Redesigning a minibinder against a YdhG-like protein

The target was a YdhG-like domain-containing protein from Actinomycetes.

Target sequence: MTTDWRAARADEVRTLILQADPDITEEIKWRKPSNPDGVPTFSLDGLVCTLETYKDKIKVTFAQGASLPDPGQVLNASLTAGTRRAVDLKENDQLDADAFVELIRAAVAFSRK

Starting minibinder sequence: PRLSRREIRRRIFRIVERLEREAGPEPGSEAADALLATPEGRALARRYARMIGIDPDNPNALVYPVMTVWALEAQ

Predicted structure:
């Protein structure tokens, strides 16, 4: 495996997010000494998703994930009490790029409401 | 005694820092969610939300202020 698979995977995910709609903007939030790179956040008329890098996974979180159509079953992590859902990608997980882009487009459509 | 906005931020910060140390040095939405799962952390976050005009009954509305307080107080 590469020296830092998380950086490569995060770049791939960022590319797919931005590919989904040219109007999506990226802002880095929540910089702190223990995470000086912060957290990429992606918006279009409201928050679409956030992209976090953890020690052993990449997490893409959708604030209203419970409300999104997800026929590809890309969302695989959730909080039981809220509407937040996530895509967690561990080192060897495969990402269906087309299904992920469609999930992002669903989040954009929700955000535009 | 009535807690100031700054003291509420400091208490939120201490909880998320402890949770981050226990989980490893990670960026923090999972630690913020863990804070919100505790009665003390949720009460602090709801109180802070009311002070800054955010709906304290929307759990999605609480996680992002917790992240922001954490980043602010970590400076």
């Amino acid at each position: 495996m590469t020296t830092d698979w998380r950086a490569a995977r995060a770049d791939e995910v960022r590319t797919l997010i931005l590919q989904a709609d040219p109007d999506i903007t990226e802002e880095i939030k929540w910089r702190k000494p223990s995470n000086p790179d912060g957290v990429p956040t992606f918006s279009l008329d409201g928050l679409v998703c956030t992209l976090e890098t953890y020690k052993d996974k990449i997490k893409v979180t959708f604030a209203q994930g419970a409300s999104l159509p997800d026929p590809g079953q890309v969302l695989n992590a959730s909080l039981t009490a809220g509407t937040r859902r996530a895509v967690d990608l561990k080192e060897n997980d495969q990402l269906d790029a087309d299904a992920f882009v469609e999930l992002i487009r669903a989040a954009v459509a929700f955000s535009r409401k | 005694p009535r807690l100031s906005r700054r003291e509420i931020r400091r208490r939120i910060f201490r909880i998320v820092e402890r949770l981050e140390r226990e989980a490893g040095p990670e960026p923090g939405s999972e630690a913020a969610d863990a804070l919100l799962a505790t009665p003390e952390g949720r009460a602090l976050a709801r109180r802070y939300a009311r002070m800054i005009g955010i709906d304290p009954d929307n759990p999605n509305a609480l996680v992002y202020p917790v992240m922001t307080v954490w980043a602010l107080e970590a400076q």

All structures and binding effects described here were predicted by a model, and experiments might show otherwise.

In the first round, where Pro27Ala and Tyr64Phe were made, the binder's predicted affinity was roughly preserved. The loop residue Pro27 had rested against target Glu52, Thr53 and Tyr54, whereas the smaller alanine only grazed target Lys32 and Tyr54. In helix 4, Phe64 still lay against target Trp30 and Leu47 and also reached Thr50, suggesting that the tyrosine hydroxyl was dispensable. The starting design remained the current lead.

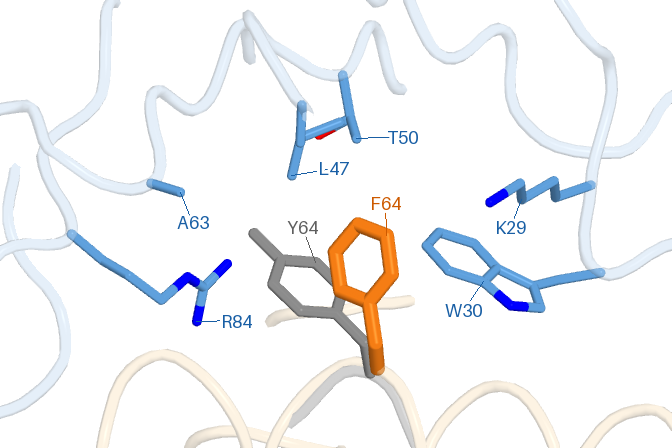
Tyr64Phe near target Trp30, Leu47 and Thr50, with the old side chain in gray, the new one in orange and target residues in blue. In every panel, a dashed line is a polar contact in that particular model; some don't hold up in repeat predictions, and the text doesn't count them.

Following Ser29Thr and Trp70Phe, the target was predicted to be bound less well than by the current lead. In helix 2, the Ser29 hydroxyl had hydrogen-bonded to target Glu52 and Tyr54, but the branched threonine kept only the side-chain bond to Glu52. In helix 4, phenylalanine scarcely reached target Lys32, against which the broader Trp70 ring had lain. Either loss could have mattered, and the pair was discarded.

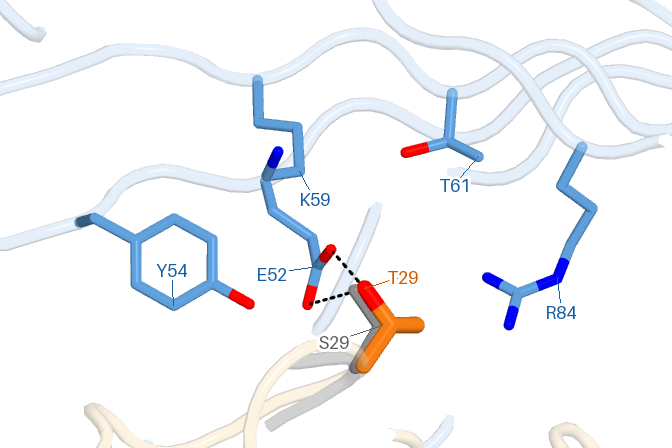
Ser29Thr beside target Glu52, Tyr54 and Lys59.

The third round modeled Ala71Tyr and Gln75Asp, which appeared to impair binding severely. Ala71 in helix 4 had sat against target Trp30, and the terminal Gln75 had hydrogen-bonded to the backbone of target Arg31. The variant could not be placed reliably on the target, so crowding by the much larger tyrosine was only a possible explanation.

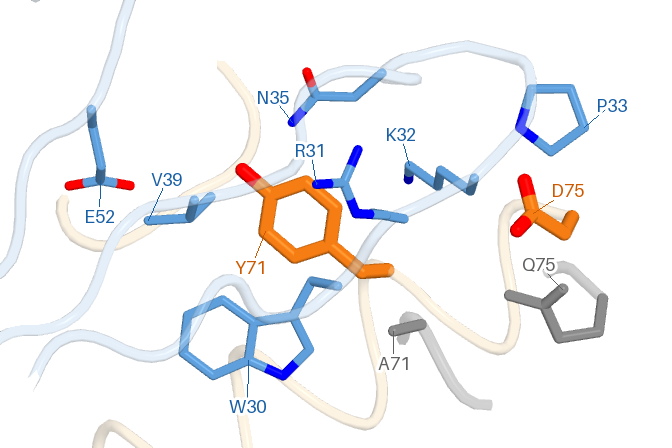
Ala71Tyr and Gln75Asp near target Trp30, Arg31 and Lys32.

With Glu20Asp and Asn60Asp introduced, the computed affinity rose. Asn60 in helix 4 had hydrogen-bonded to target Ala63 and Thr83. Aspartate, similar in size but negatively charged, formed a salt bridge with target Arg84 and accepted hydrogen bonds from the backbone of Gly82 and Thr83. In helix 1, shortening Glu20 removed its salt bridge to target Lys32 and its hydrogen bond to Ser34. The contacts made Asp60 the likelier source of the gain, although it was not tested alone. Both substitutions entered the current lead.

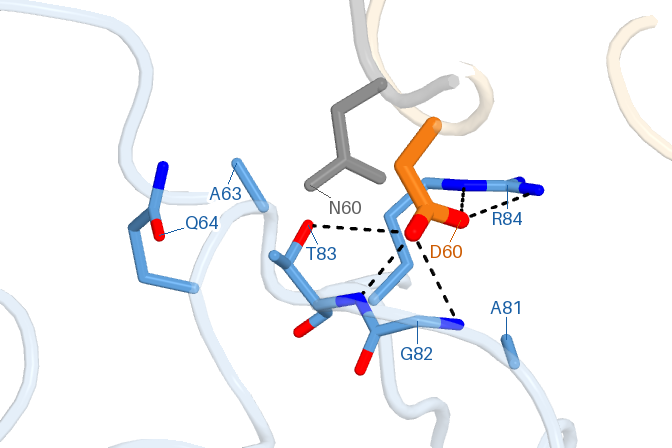
Asn60Asp beside target Gly82, Thr83 and Arg84.

Tyr64Glu with Met67Ile appeared to impair binding in the model. Both helix 4 positions still touched target Trp30, but Glu64 lost the contact with target Leu47. A carboxylate was probably a poor replacement for an aromatic ring on this nonpolar patch, and branched isoleucine may have fitted less well than flexible methionine. Neither was kept.

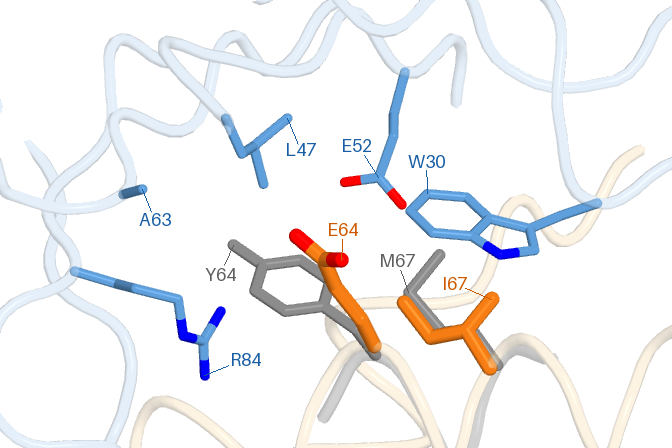
Tyr64Glu and Met67Ile near target Trp30 and Leu47.

Where Val16Leu and Ile54Val were made, in the sixth round, predicted affinity climbed. Neither binder position, 16 in helix 1 or 54 in a loop, had a persistent contact with the target before or after, so the interface did not explain the gain. Adding a methylene group at one site and removing one at the other may have adjusted the binder's own packing. This variant became the current lead.

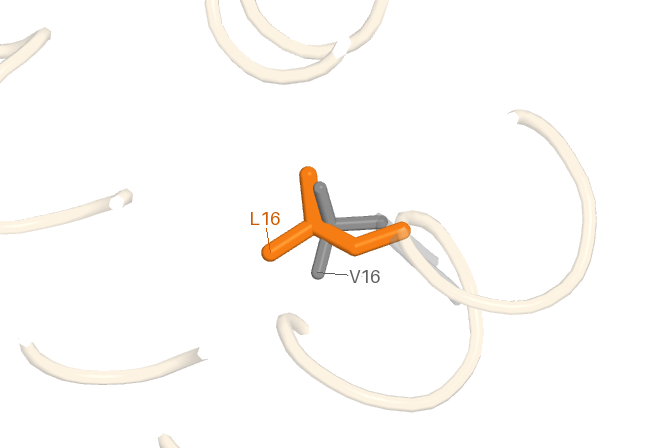
Val16Leu in the binder, with no target residue near enough to be drawn.

Following Pro27Glu and Thr68Asp, the target was expected to be bound about as well as by the current lead. Glu27 exchanged the proline's contacts along target residues 52 to 54 for a salt bridge with target Lys32 and a hydrogen bond to Ser34, while its binder neighbors Glu26 and Gly28 lost backbone hydrogen bonds to the target. These changes may have canceled out. In helix 4, Asp68 preserved the threonine's hydrogen bond to target Trp30. The pair was not adopted.

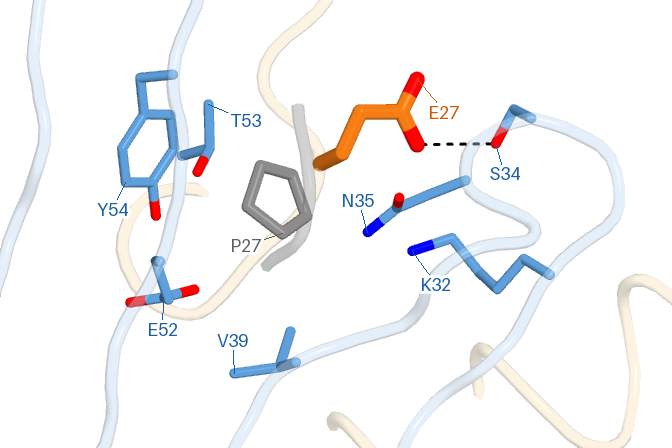
Pro27Glu among target Lys32, Ser34, Glu52 and Tyr54.

The eighth round modeled Glu26Tyr and Ala71Ser, which appeared to weaken binding. Glu26 had leaned on target Tyr54 and hydrogen-bonded through its backbone to target Lys32. Tyrosine made only glancing contacts, and binder Gly28 lost its bond to target Glu52, suggesting a displaced loop. Ser71 stayed against target Trp30 and added a hydrogen bond to the backbone of Arg31, but this did not rescue the pair.

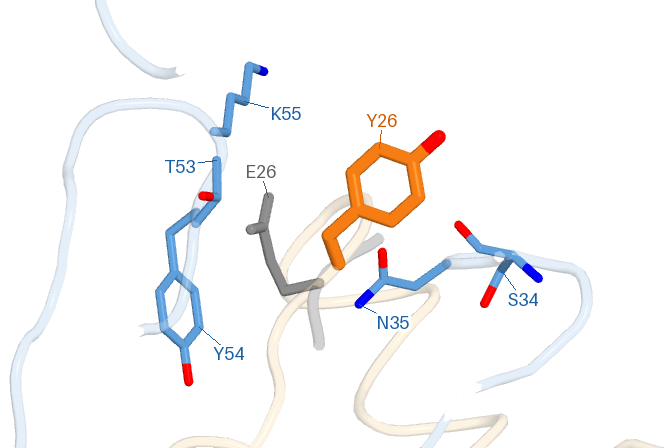
Glu26Tyr near target Asn35, Thr53 and Tyr54.

With Glu30Pro and Tyr64Phe introduced, predicted affinity fell sharply, and no reliable bound arrangement emerged. Binder Glu30 in helix 2 had formed salt bridges with target Lys57 and Lys59 and a backbone hydrogen bond to Tyr54. Proline has neither a charge nor a backbone amide hydrogen, and it can distort a helix. Since Phe64 had been tolerated in the first round, Pro30 was the more probable cause.

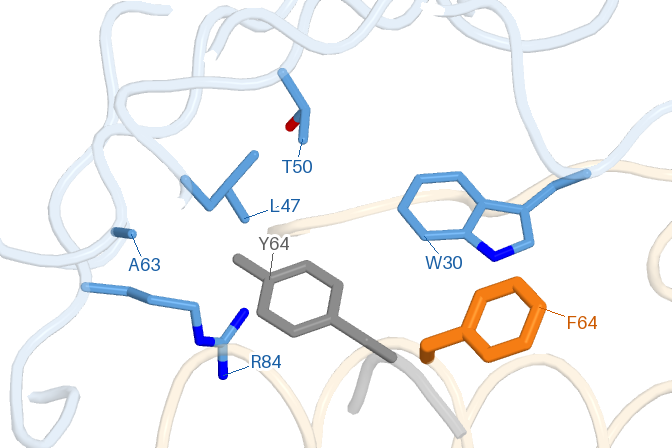
Tyr64Phe, laid onto the earlier design's pose, near target Trp30, Leu47 and Thr50.

Glu30Phe with Val63Tyr appeared to impair modeled binding greatly. Phenylalanine could not replace the charge that paired with target Lys57 and Lys59, and tyrosine added bulk in helix 4 where the compact Val63 had met target Arg84. The variant's position on the target was uncertain, which left both explanations tentative.

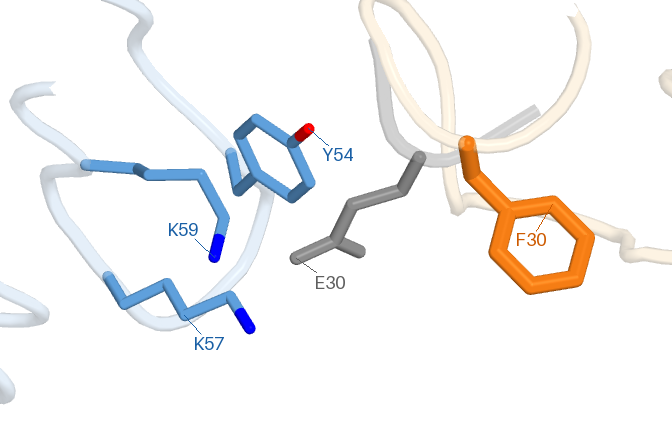
Glu30Phe beside target Tyr54, Lys57 and Lys59.

Where Met67Gln and Gln75Gly were made, predicted affinity declined. Gln67 still touched target Trp30, but set a polar amide against a ring that probably favored the methionine thioether. Gly75 lost the hydrogen bond to the backbone of target Arg31 and merely brushed Pro33. Farther away, binder Gly28 lost its bond to target Glu52. The current lead was retained.

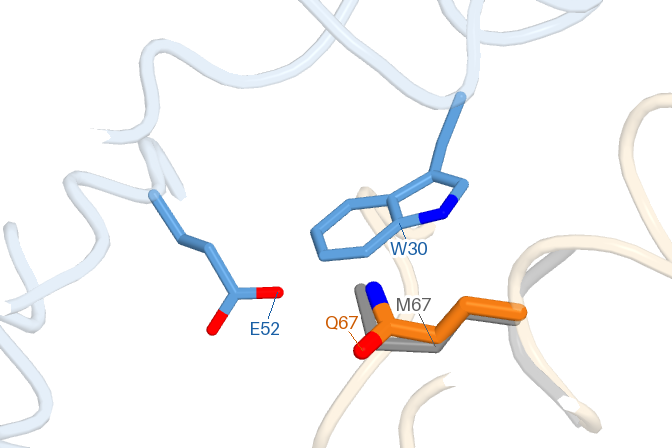
Met67Gln near target Trp30 and Glu52.

Following Met67Asn and Trp70Asp, in the twelfth round, the target was predicted to be bound far less well than by the current lead. These helix 4 residues had covered target Trp30 and Lys32, respectively. Short polar replacements presumably gave up much of that buried surface, even though aspartate could in principle pair with lysine. No dependable model of the complex was available to confirm this.

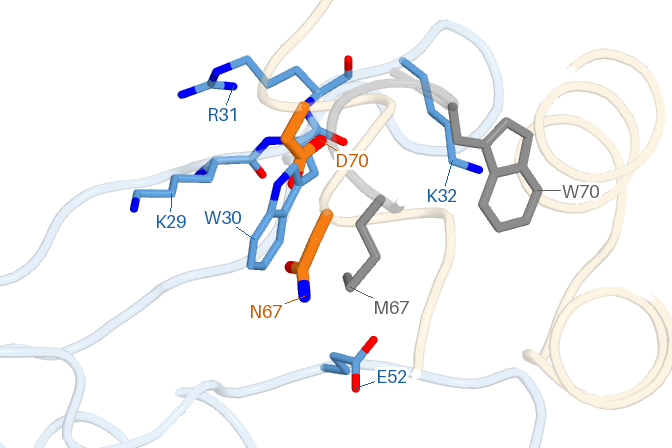
Met67Asn and Trp70Asp, laid onto the earlier design's pose, near target Trp30 and Lys32.

The next round modeled Glu26Val and Gly28Phe, which appeared to weaken binding markedly. Val26 lost the glutamate's contacts with target Lys32 and Tyr54. Phe28 gained contacts with target Trp30 and Lys32, but binder Pro27 came away from target Glu52 and Thr53, and binder Ser29 lost its backbone bond to target Tyr54. Glycine permits backbone angles that other residues disfavor, so the new ring may have been accommodated at the expense of the loop's shape.

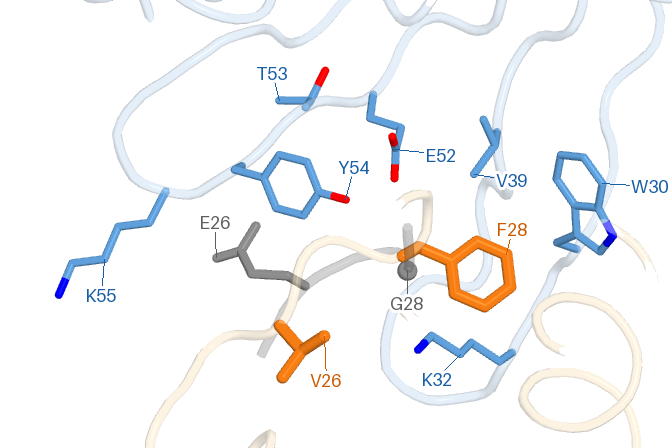
Gly28Phe and Glu26Val among target Trp30, Lys32, Glu52 and Tyr54.

With Glu26Gln and Pro65Leu introduced, the computed affinity rose. Gln26 removed a negative charge while keeping the backbone hydrogen bond to target Lys32 and the contact with Tyr54. Binder position 65 had no lasting contact with the target in either form, so the contacts offered no clear explanation. Replacing a proline within helix 4 may have steadied the helix that carried much of the interface, but its effect was not isolated. Both substitutions were carried forward.

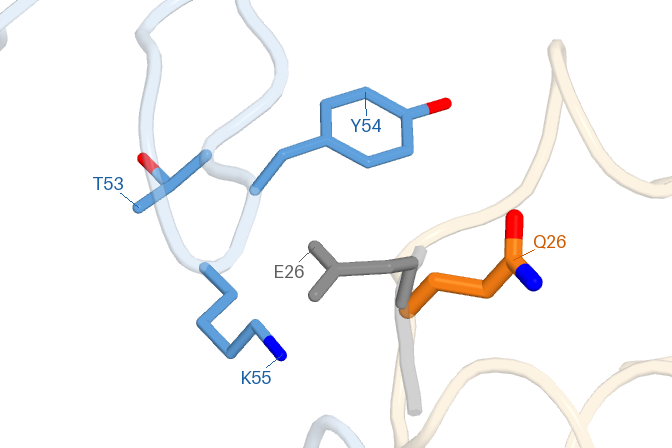
Glu26Gln beside target Thr53, Tyr54 and Lys55.

Glu30Phe and Val63Tyr, now made in the new current lead, again appeared to impair predicted binding greatly. This time the contacts could be examined. Tyr63 still lay against target Arg84, whereas Phe30 had no stable hold on the target, having lost the salt bridges to Lys57 and Lys59 and the contacts with Tyr54. Binder Gln26 and Pro27 also lost contacts. The pattern pointed toward the missing glutamate, without clearing Tyr63.

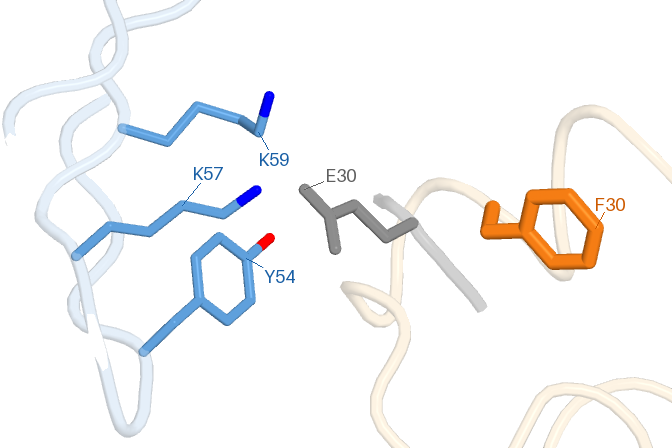
Glu30Phe with target Tyr54, Lys57 and Lys59.

Where Pro27Asn and Val63Gln were made, predicted affinity dropped steeply. Asn27 left target residues 52 to 54 for target Lys32 and Asn35, and binder Gln26 lost its backbone bond to that lysine. Gln63 remained against target Arg84. Because alanine and glutamate had been tolerated at binder position 27, losing proline seemed an insufficient explanation. Asparagine in particular, or a longer polar side chain at 63, may have been responsible.

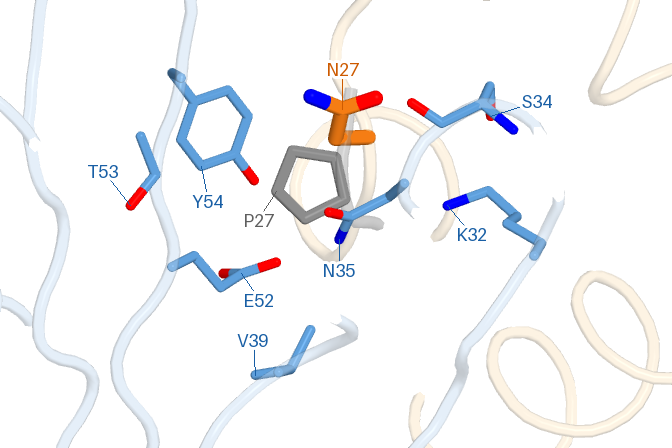
Pro27Asn among target Lys32, Asn35, Glu52 and Tyr54.

Following Gln26Val and Asp60Pro, the target was expected to be bound much more weakly than by the current lead. Pro60 touched target Ala63 and Arg84 but could supply neither the salt bridge to Arg84 nor the aspartate's hydrogen bonds to Thr83. Val26 stayed against target Tyr54 but lost the backbone bond to Lys32. Nonpolar contact apparently did not compensate for these polar interactions.

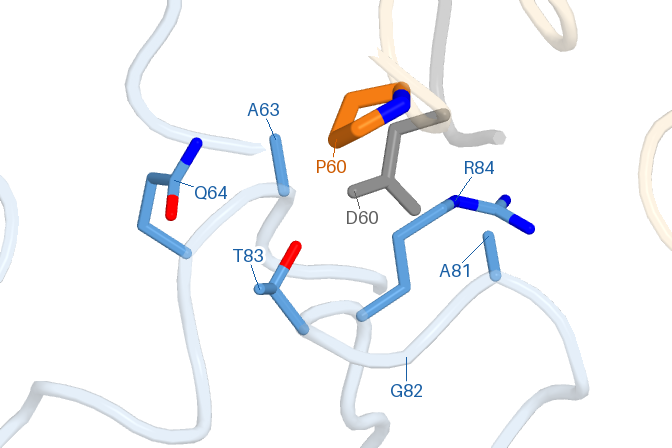
Asp60Pro near target Ala63, Thr83 and Arg84.

The eighteenth round modeled Asp20Thr and Asp60Thr, which appeared to impair binding. Asp20 had only grazed target Ser34, so it had little direct contact to lose. Thr60 kept a hydrogen bond to target Thr83 and still touched Arg84, but formed no salt bridge, which supported a role for negative charge there. Binder Gln26 and Pro27 also lost some of their contacts, and the pair was set aside.

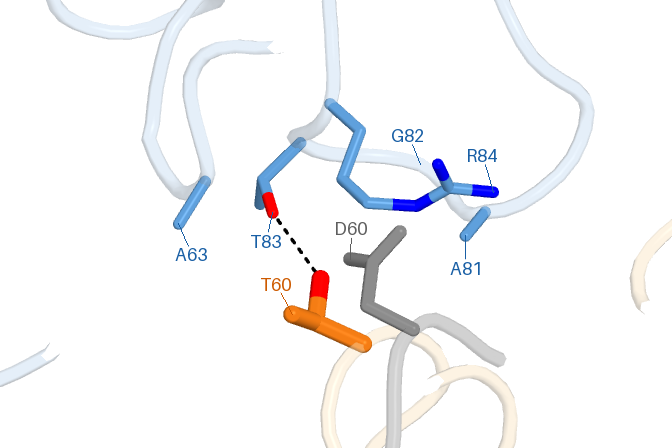
Asp60Thr beside target Gly82, Thr83 and Arg84.

With Asp60Gly and Tyr64Gln introduced, predicted affinity fell a long way. Lacking a side chain, Gly60 no longer engaged the target loop from Gly82 to Arg84. Gln64 still reached target Trp30 and Leu47 but lost Arg84 and offered no aromatic face, and the binder's loop again loosened at Gln26 and Pro27. Weakening adjacent turns of helix 4 together may have accounted for the size of the loss.

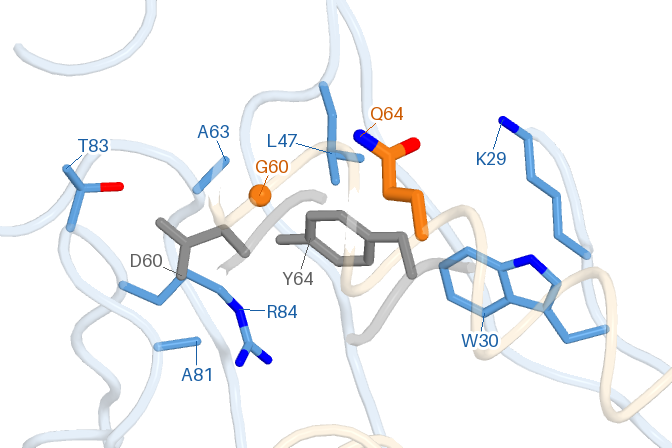
Tyr64Gln and Asp60Gly near target Trp30, Leu47, Thr83 and Arg84.

The best design was therefore the one from the fourteenth round, which carried Val16Leu, Glu20Asp, Glu26Gln, Ile54Val, Asn60Asp and Pro65Leu. It was predicted to bind far better than the starting design, and its interface was modeled with confidence.

Final sequence: PRLSRREIRRRIFRILERLDREAGPQPGSEAADALLATPEGRALARRYARMIGVDPDNPDALVYLVMTVWALEAQ

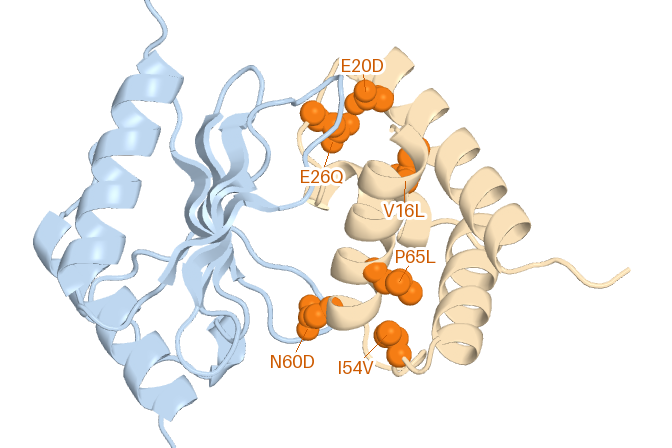
The whole final complex, with the target in pale blue, the binder in pale orange and side chains that differ from the start as orange spheres.

Overall, the predictions favored a binder that met the target's basic residues with carboxylates. Binder Glu30 paired with target Lys57 and Lys59, while binder Asp60, alongside Asp33, paired with target Arg84. The stretch running along target Glu52 to Tyr54 did best with glutamine at binder position 26, glycine at 28 and serine at 29, whereas 27 accepted proline, alanine or glutamate. Around target Trp30, Leu47 and Lys32, the predictions favored a largely nonpolar face on helix 4, with an aromatic ring at 64, methionine at 67, tryptophan at 70 and alanine at 71. A compact Val63 and hydrogen-bonding side chains at binder positions 68 and 75 completed that surface.

The predictions disfavored variants that removed the charge at binder position 30 or 60, put polar side chains in place of Tyr64, Met67 or Trp70, placed valine or tyrosine at 26, or added bulk at 28, 63 or 71. Since substitutions always came in pairs, these preferences for single positions remained inferences. The predictions also favored attention to the binder's own fold, because Leu16 and Val54 together improved computed binding without any steady contact with the target.